# Reading a nanobody interface on the ribonuclease P protein

The surface this nanobody covers is a short strand, the loop that follows it and one face of a neighboring helix, with lysines and arginines around a small hydrophobic patch. It belongs to the ribonuclease P protein component from Candidatus Magasanikbacteria. All structures here are predicted, and every shift in binding is computed from them rather than measured.

Target sequence: MLAREYRISADKDIKRILKLGKRQSVPECSVYMMPNSVGHTRVCVVVASGVSKRAIVRNRLKRQAREVLRAAIFDGRLNRALDVVVMIRAASATITDEQRVGFYKKLFERCHILSS

Starting nanobody: QVQLVESGGGSVQAGGSLRLSCAASGRTISDYTTAWFRQAPGKERENVAVITAFTGLTYYAESVKGRFTISRDNAKNTVYLQMNSLKPEDTAVYYCAAEEYLDLDIYGPSAYGYWGQGTQVTVSS

In silico complex, binder last:
Amino acid sequence: MLAREYRISADKDIKRILKLGKRQSVPECSVYMMPNSVGHTRVCVVVASGVSKRAIVRNRLKRQAREVLRAAIFDGRLNRALDVVVMIRAASATITDEQRVGFYKKLFERCHILSS
Amino acid sequence: QVQLVESGGGSVQAGGSLRLSCAASGRTISDYTTAWFRQAPGKERENVAVITAFTGLTYYAESVKGRFTISRDNAKNTVYLQMNSLKPEDTAVYYCAAEEYLDLDIYGPSAYGYWGQGTQVTVSS
């Protein structure tokens, strides 16, 4: 679980980022980003509607993305001062468990959320 | 940033095959959604095939499904287009392109910020 200071919890903040944030997308995942005034990066991971009606599946997908972000915070690789919403999309079902960590790491580096 | 160089174009009889190569330098090509486009004289550029960043999902224009295959060799930092059962209507300049910013609209040429110089493919009847 991510520490509270690294989480976006206010629904209005999430909606604003989804509306106004810069987006980069592949069929498996979209990443929305905005600069913030908090001074450190905050993240939220959501599952797009229609990916799964089962909470167990949605929660597993969220945990897997959060684990990559948590490792990056621990390693000091998380770029600072961004609000980031990670939206997991339906094609994520095609990612095998062995591919998943590499996929998120490469995506987050490509989006400049992680330092390379 | 990323530089793209196509090769493998040429003249071939209908029913023949060609393999186009798109060698990338400056960046790792598998981090980019890449595509082949083609442009016949007097026509707009049209998408032929796409391979997505990271996992490499593939998509094809209907006119080439079953005949063309897009692939990627990460060790050579190169994207390929294998073109089989070529027809005269496949005659065009073929371009390799890569997205500058990843987007779900992968079919329009405006989605792509990096382009090669193009390689001519001519298919005689």

Numbering runs sequentially along each chain, without an antibody numbering scheme. Each design is made from and compared with the baseline, meaning the best design so far, which at first is the starting nanobody.

## CDR3 along the strand, CDR1 at the helix

Design 1 makes two CDR3 changes, D103S and L104N, and is a far poorer predicted binder. In the baseline, binder D103 forms a salt bridge with target R23 and a backbone hydrogen bond with target S25, while binder L104 rests against target S25, V26, P27 and R89. Serine gives up the charge and asparagine gives up the hydrophobic surface. Either loss could matter, but the variant has no reliable predicted placement, so its new contacts are unknown.

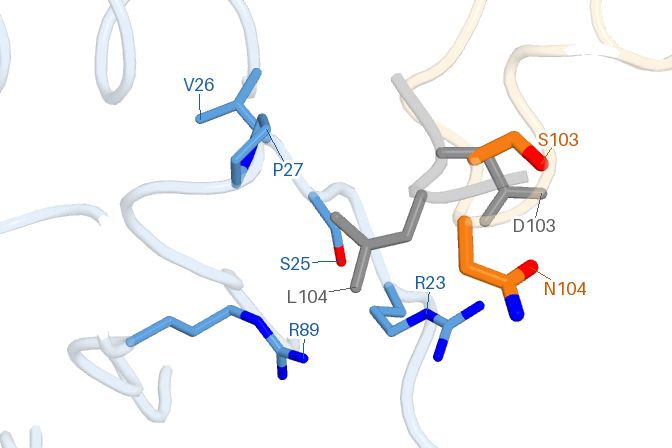
L104N and D103S laid onto the baseline pose near target R23, S25 and R89, with old side chains gray, new ones orange and target residues blue. The close-ups each come from a single predicted structure, whose polar contacts are dashed; only those that persist from model to model count as bonds in the text.

Design 2 pairs D31S in CDR1 with Y101R in CDR3, and scores far below the baseline. Binder D31 normally makes a salt bridge to target K106, and binder Y101 lies against target K22. The changes remove an acid beside one lysine and put a positive charge beside another. Poorer charge matching is a reasonable inference, though there is no trustworthy complex to check it against.

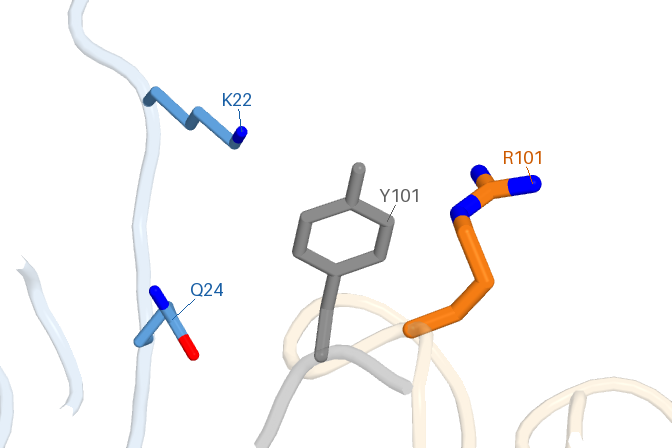
Y101R superimposed on the baseline pose, with target K22 and Q24.

## The hydrophobic patch and the adjoining loop

Design 3 combines F54L and Y59H in CDR2 with L102H in CDR3, and is predicted to weaken binding sharply. Binder F54 covers target V26, F103 and L107 along with K106 and R110. Binder L102 meets target Q24, V26 and R110, whereas binder Y59 only grazes target P27. No dependable pose emerges. Leucine may cover the patch less fully than a phenyl ring, and histidine may be too polar beside it, but the effects cannot be separated.

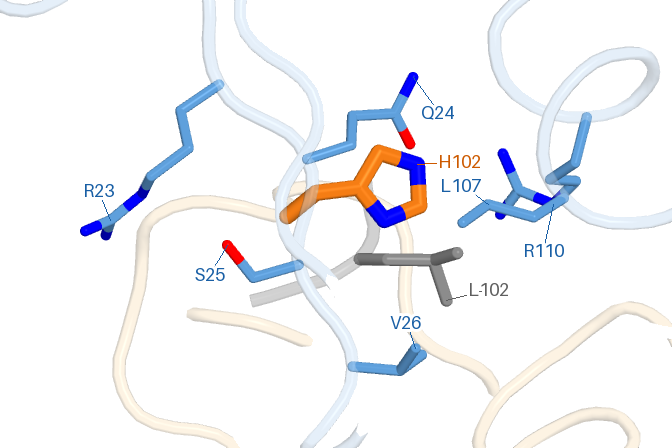
L102H placed on the baseline pose, among target Q24, S25, V26 and R110.

Design 4, with T55Q and D103Y, is computed to be strongly unfavorable. Binder T55 sits against target E28 and hydrogen bonds to it, a geometry that the longer glutamine may not reproduce. Tyrosine at binder position 103 adds bulk and cannot keep the salt bridge to target R23. Both explanations rest on the old contacts, because the variant cannot be placed with confidence.

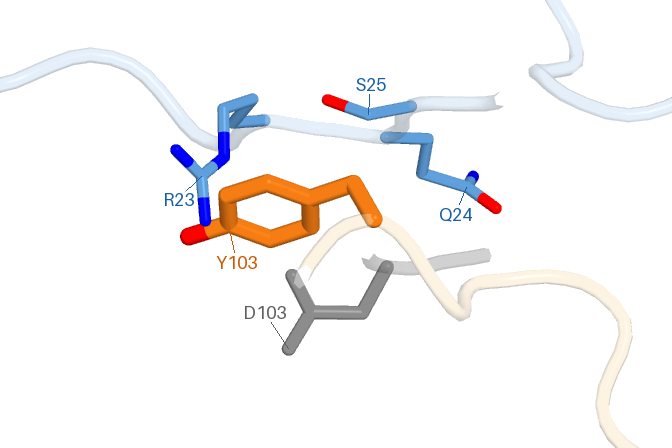
D103Y overlaid on the baseline pose, beside target R23, Q24 and S25.

Design 5 brings in Y32D, F54Y and L57M, and is predicted to impair binding severely. In the baseline, binder Y32 leans on target R110, binder F54 covers the hydrophobic patch, and binder L57 lies against target P27. Aspartate could in principle pair with arginine, but it lacks tyrosine's broad face. The extra hydroxyl at binder position 54 might also be costly to bury. With the binding mode unresolved, no single change can be blamed.

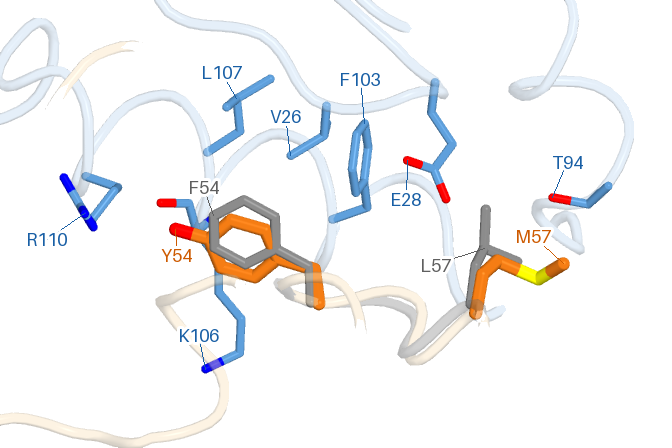
F54Y and L57M on the baseline pose, with target V26, E28, F103, L107 and R110.

## CDR3 and the basic residues around the strand

Design 6 changes CDR3 with E100K, D103T and L104E, and is a better predicted binder. Binder E104 now forms salt bridges with target R23 and R89 and stays against S25 and R89, although the leucine's contacts with target V26 and P27 are gone. Binder T103 only brushes target S25, having lost the aspartate's salt bridge and backbone hydrogen bond. Binder K100 keeps the hydrogen bond to target R110, which runs through the backbone and so can survive a charge reversal.

Elsewhere, binder L102 gains packing against target S25, and binder Y101 loses its packing against target K22. In effect the acid moves one position along the loop, to a place where it reaches both target R23 and R89. That plausibly explains the gain, though no change is tested alone. All three are carried forward in the new baseline.

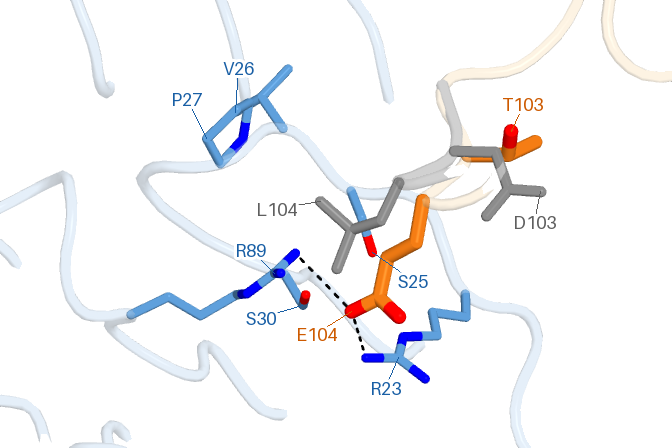
L104E and D103T, with target R23, S25, V26, P27 and R89.

Design 7 adds Y101E and A111S, and scores about level with the baseline. Binder Y101, by now only skimming target Q24 and R110, becomes a glutamate that forms a salt bridge with target K22. Binder position 111 has no lasting target contact with either side chain. An exposed ion pair may barely repay the cost of shedding water, or the serine may offset a gain. Neither change is kept.

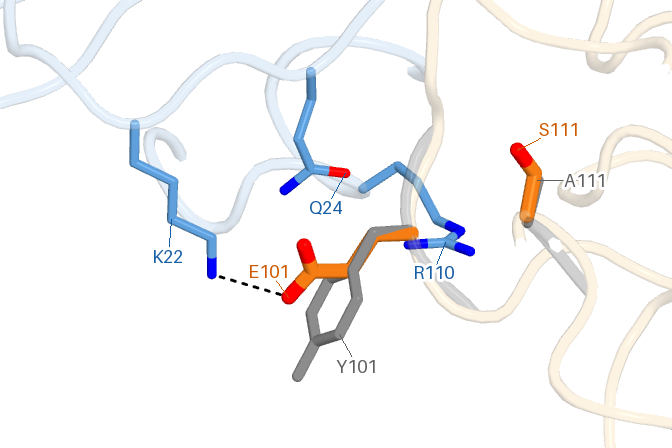
Y101E and A111S, shown with target K22, Q24 and R110.

Design 8 couples Y101E with D105N, and is computed to be highly unfavorable. The salt bridge from binder E101 to target K22 appears again, but the nanobody shifts on the target and binder L102 loses its packing against target S25. Binder position 105 makes no consistent target contact before or after. Since design 7 tolerates Y101E, suspicion falls on D105N, perhaps because the aspartate helps hold CDR3 in shape.

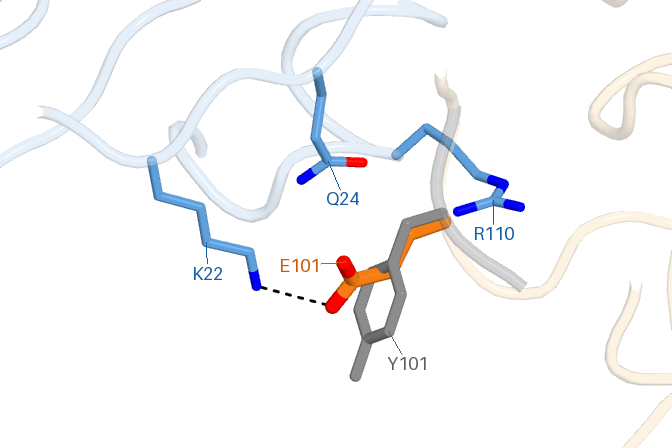
Y101E in design 8, with target K22, Q24 and R110.

## Around target R110 and P27

Design 9 carries Y32F, T52K and Y101T, and scores far below the baseline. Binder Y32 loses the hydroxyl from the ring that lies on target R110. Binder T52, a compact neighbor of target P27, becomes a long cation near an already basic surface, and binder Y101 gives up a ring that made only light contact. The lysine looks the most disruptive chemically, but the prediction yields no credible arrangement to confirm that.

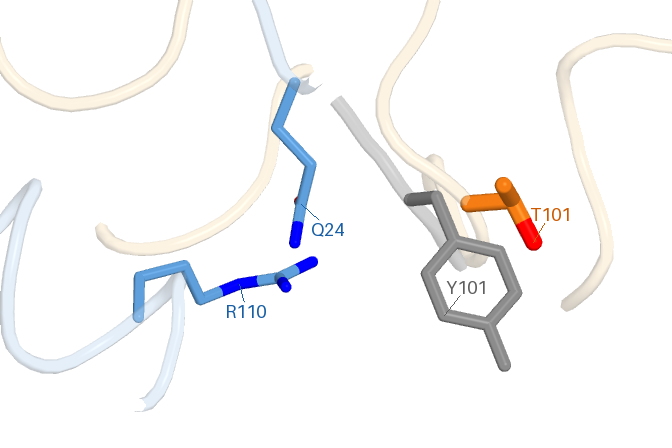
Y101T set onto the baseline pose, near target Q24 and R110.

Design 10 enlarges two side chains with Y32W and L102F, and is a much poorer predicted binder. Both original residues touch target R110. Binder L102 also fits against target Q24, S25 and V26, with backbone hydrogen bonds to Q24 and S25. Larger rings may crowd the space around the arginine, although the modelled complex is too uncertain to show it.

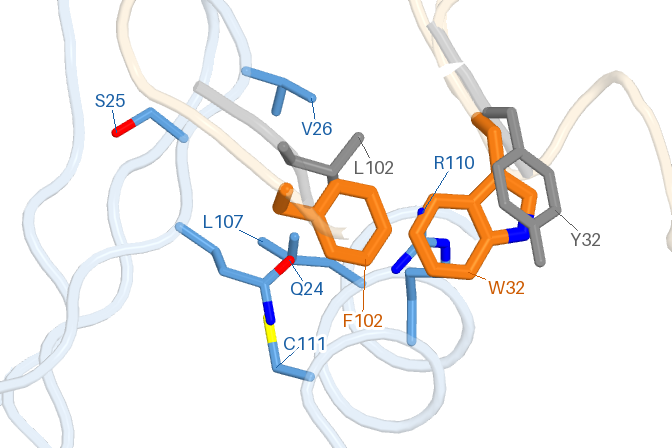
L102F and Y32W laid over the baseline pose, with target Q24, V26, L107 and R110.

Design 11 introduces F54D, T55V and E104Q, which together are predicted to weaken binding greatly. Aspartate puts a charge where binder F54 covered the hydrophobic patch. Valine resembles binder T55 in shape but has no hydroxyl to offer target E28. Glutamine lacks the charge that binder E104 presents to target R23 and R89. Any of these could explain why no convincing pose is found.

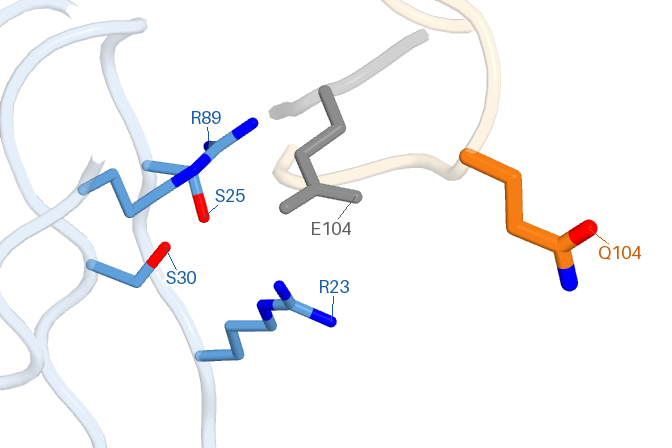
E104Q on the baseline pose, with target R23, S25, S30 and R89.

Design 12, made of L57E, K100F and L102A, also scores far below the baseline. Binder L57 trades a hydrophobic side chain beside target P27 for an acid, and alanine removes most of what binder L102 lays against the strand and target R110. Binder K100 bonds through the backbone, so the effect of phenylalanine there is harder to anticipate. Lost hydrophobic packing is a plausible cause, but the new contacts cannot be determined.

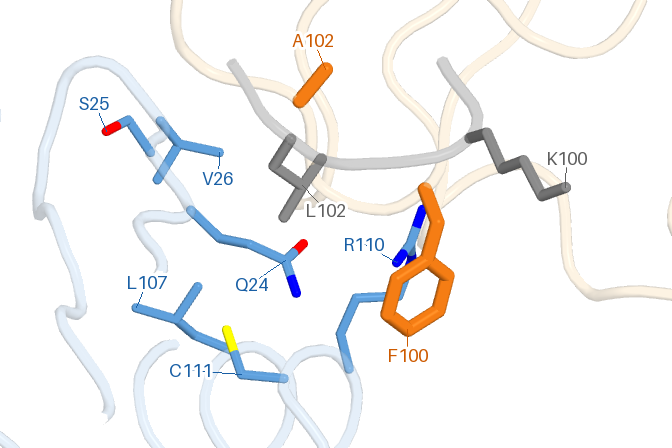
L102A and K100F superimposed on the baseline pose, near target Q24, S25, V26 and R110.

Design 13 replaces two tyrosines through Y32S and Y101T, and is predicted to impair binding heavily. The nanobody again lacks a well-defined position. Binder Y101 has only glancing contacts in the baseline, whereas binder Y32 lies against target R110, so losing the latter ring may be the greater cost. However, Y101T also appears in design 9 and cannot be cleared.

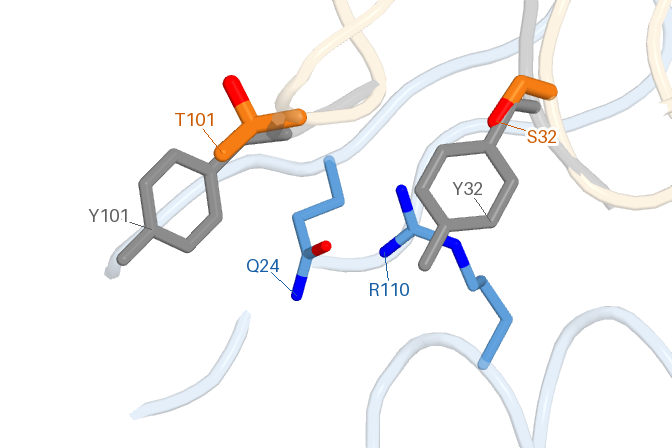
Y101T and Y32S, with target Q24 and R110.

## Where the strand meets the helix

Design 14 combines T28S, L57N and L102F, and is computed to be very unfavorable. Binder F102 keeps the leucine's contacts and backbone hydrogen bonds and also reaches target L107 and C111, while binder D31 gains packing against target R110. Binder position 28 has no stable target contact either way.

The losses are spread across the site. Binder N57 leaves target P27 and only grazes target E28. Packing also disappears between binder F54 and target R110, binder Y59 and target P27, and binder E104 and target R89. The larger ring may gain its contacts at its neighbors' expense, or the asparagine may loosen CDR2. More contacts at one position need not mean a better predicted interface.

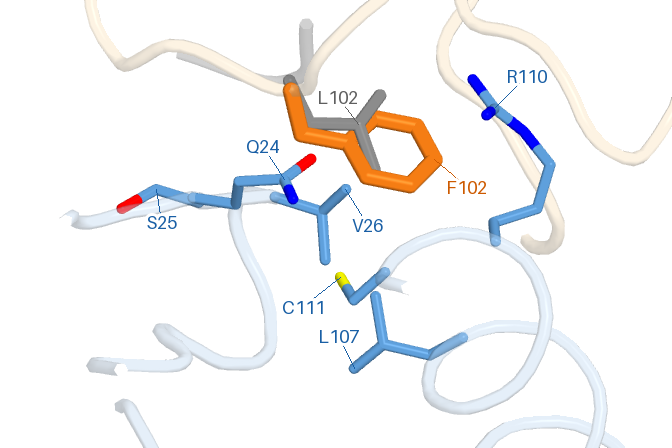
L102F among target Q24, S25, V26, L107, R110 and C111.

Design 15 joins Y101E with G108S, and is predicted to improve binding. Binder E101 again replaces the tyrosine's faint contacts with a salt bridge to target K22. Binder position 108 makes no persistent target contact as glycine or serine, though serine might restrict the loop's flexibility. The same salt bridge appears in designs 7 and 8, so the contacts alone do not explain the gain, and the credit belongs to the pair. Both changes enter the baseline.

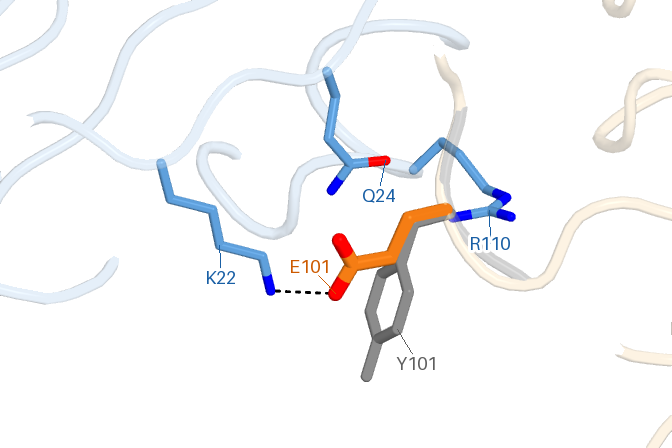
Y101E in design 15, beside target K22, Q24 and R110.

Design 16 applies T55E, L57V and L102R, and is a far poorer predicted binder. Glutamate puts an acid where binder T55 hydrogen bonded to the acidic target E28, and valine shortens the side chain that meets target P27. Arginine brings a positive charge into the space binder L102 occupies beside target V26 and R110. Repulsion at either charged site is plausible, but no reliable pose is available, and the baseline stands.

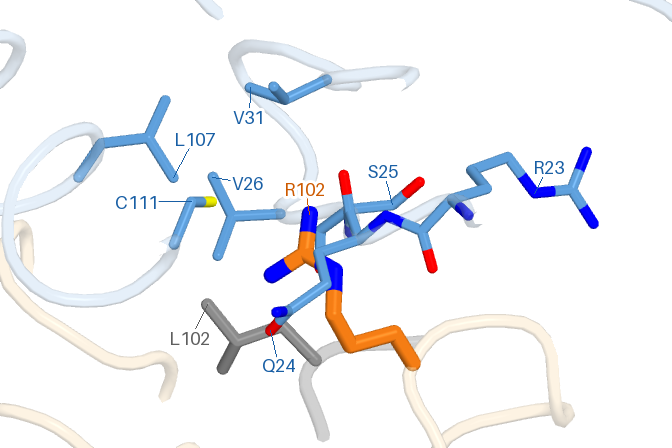
L102R overlaid on the baseline pose, with target R23, Q24, V26, L107 and C111.

## The interface as a whole

The best design overall is design 15, which carries E100K, D103T and L104E from design 6 plus Y101E and G108S, all in CDR3. It scores far above the starting nanobody, and its interface is predicted with moderate confidence.

Final nanobody: QVQLVESGGGSVQAGGSLRLSCAASGRTISDYTTAWFRQAPGKERENVAVITAFTGLTYYAESVKGRFTISRDNAKNTVYLQMNSLKPEDTAVYYCAAEKELTEDIYSPSAYGYWGQGTQVTVSS

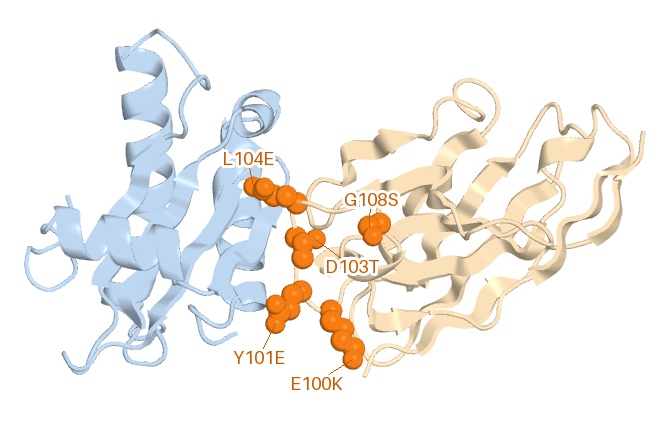
The whole final complex, with the target pale blue, the binder pale orange and side chains that differ from the start as orange spheres.

The predictions favor a hydrophobic center with acids around it. Binder F54 supplies a nonpolar ring over target V26, F103 and L107. Binder L102 supplies a medium-sized aliphatic side chain beside target V26 and R110, with backbone hydrogen bonds to the strand. Supporting them are the ring of binder Y32 on target R110, the uncharged binder T52, L57 and Y59 around target P27, and the small hydrogen-bonding binder T55 at target E28.

At the rim, the favored design pairs binder D31 with target K106, binder E101 with target K22, and binder E104 with target R89. The additional bridge to target R23 seen in design 6 is absent from the final model.

The predictions argue against charge, polarity or a different size at binder positions 54 and 102, against replacing binder Y32 or L57, and against removing an acid that faces a basic target residue without supplying another nearby. They also suggest keeping binder D105, despite its lack of steady target contact. Because every design makes several changes at once, these preferences are inferred from combinations and remain untested one position at a time.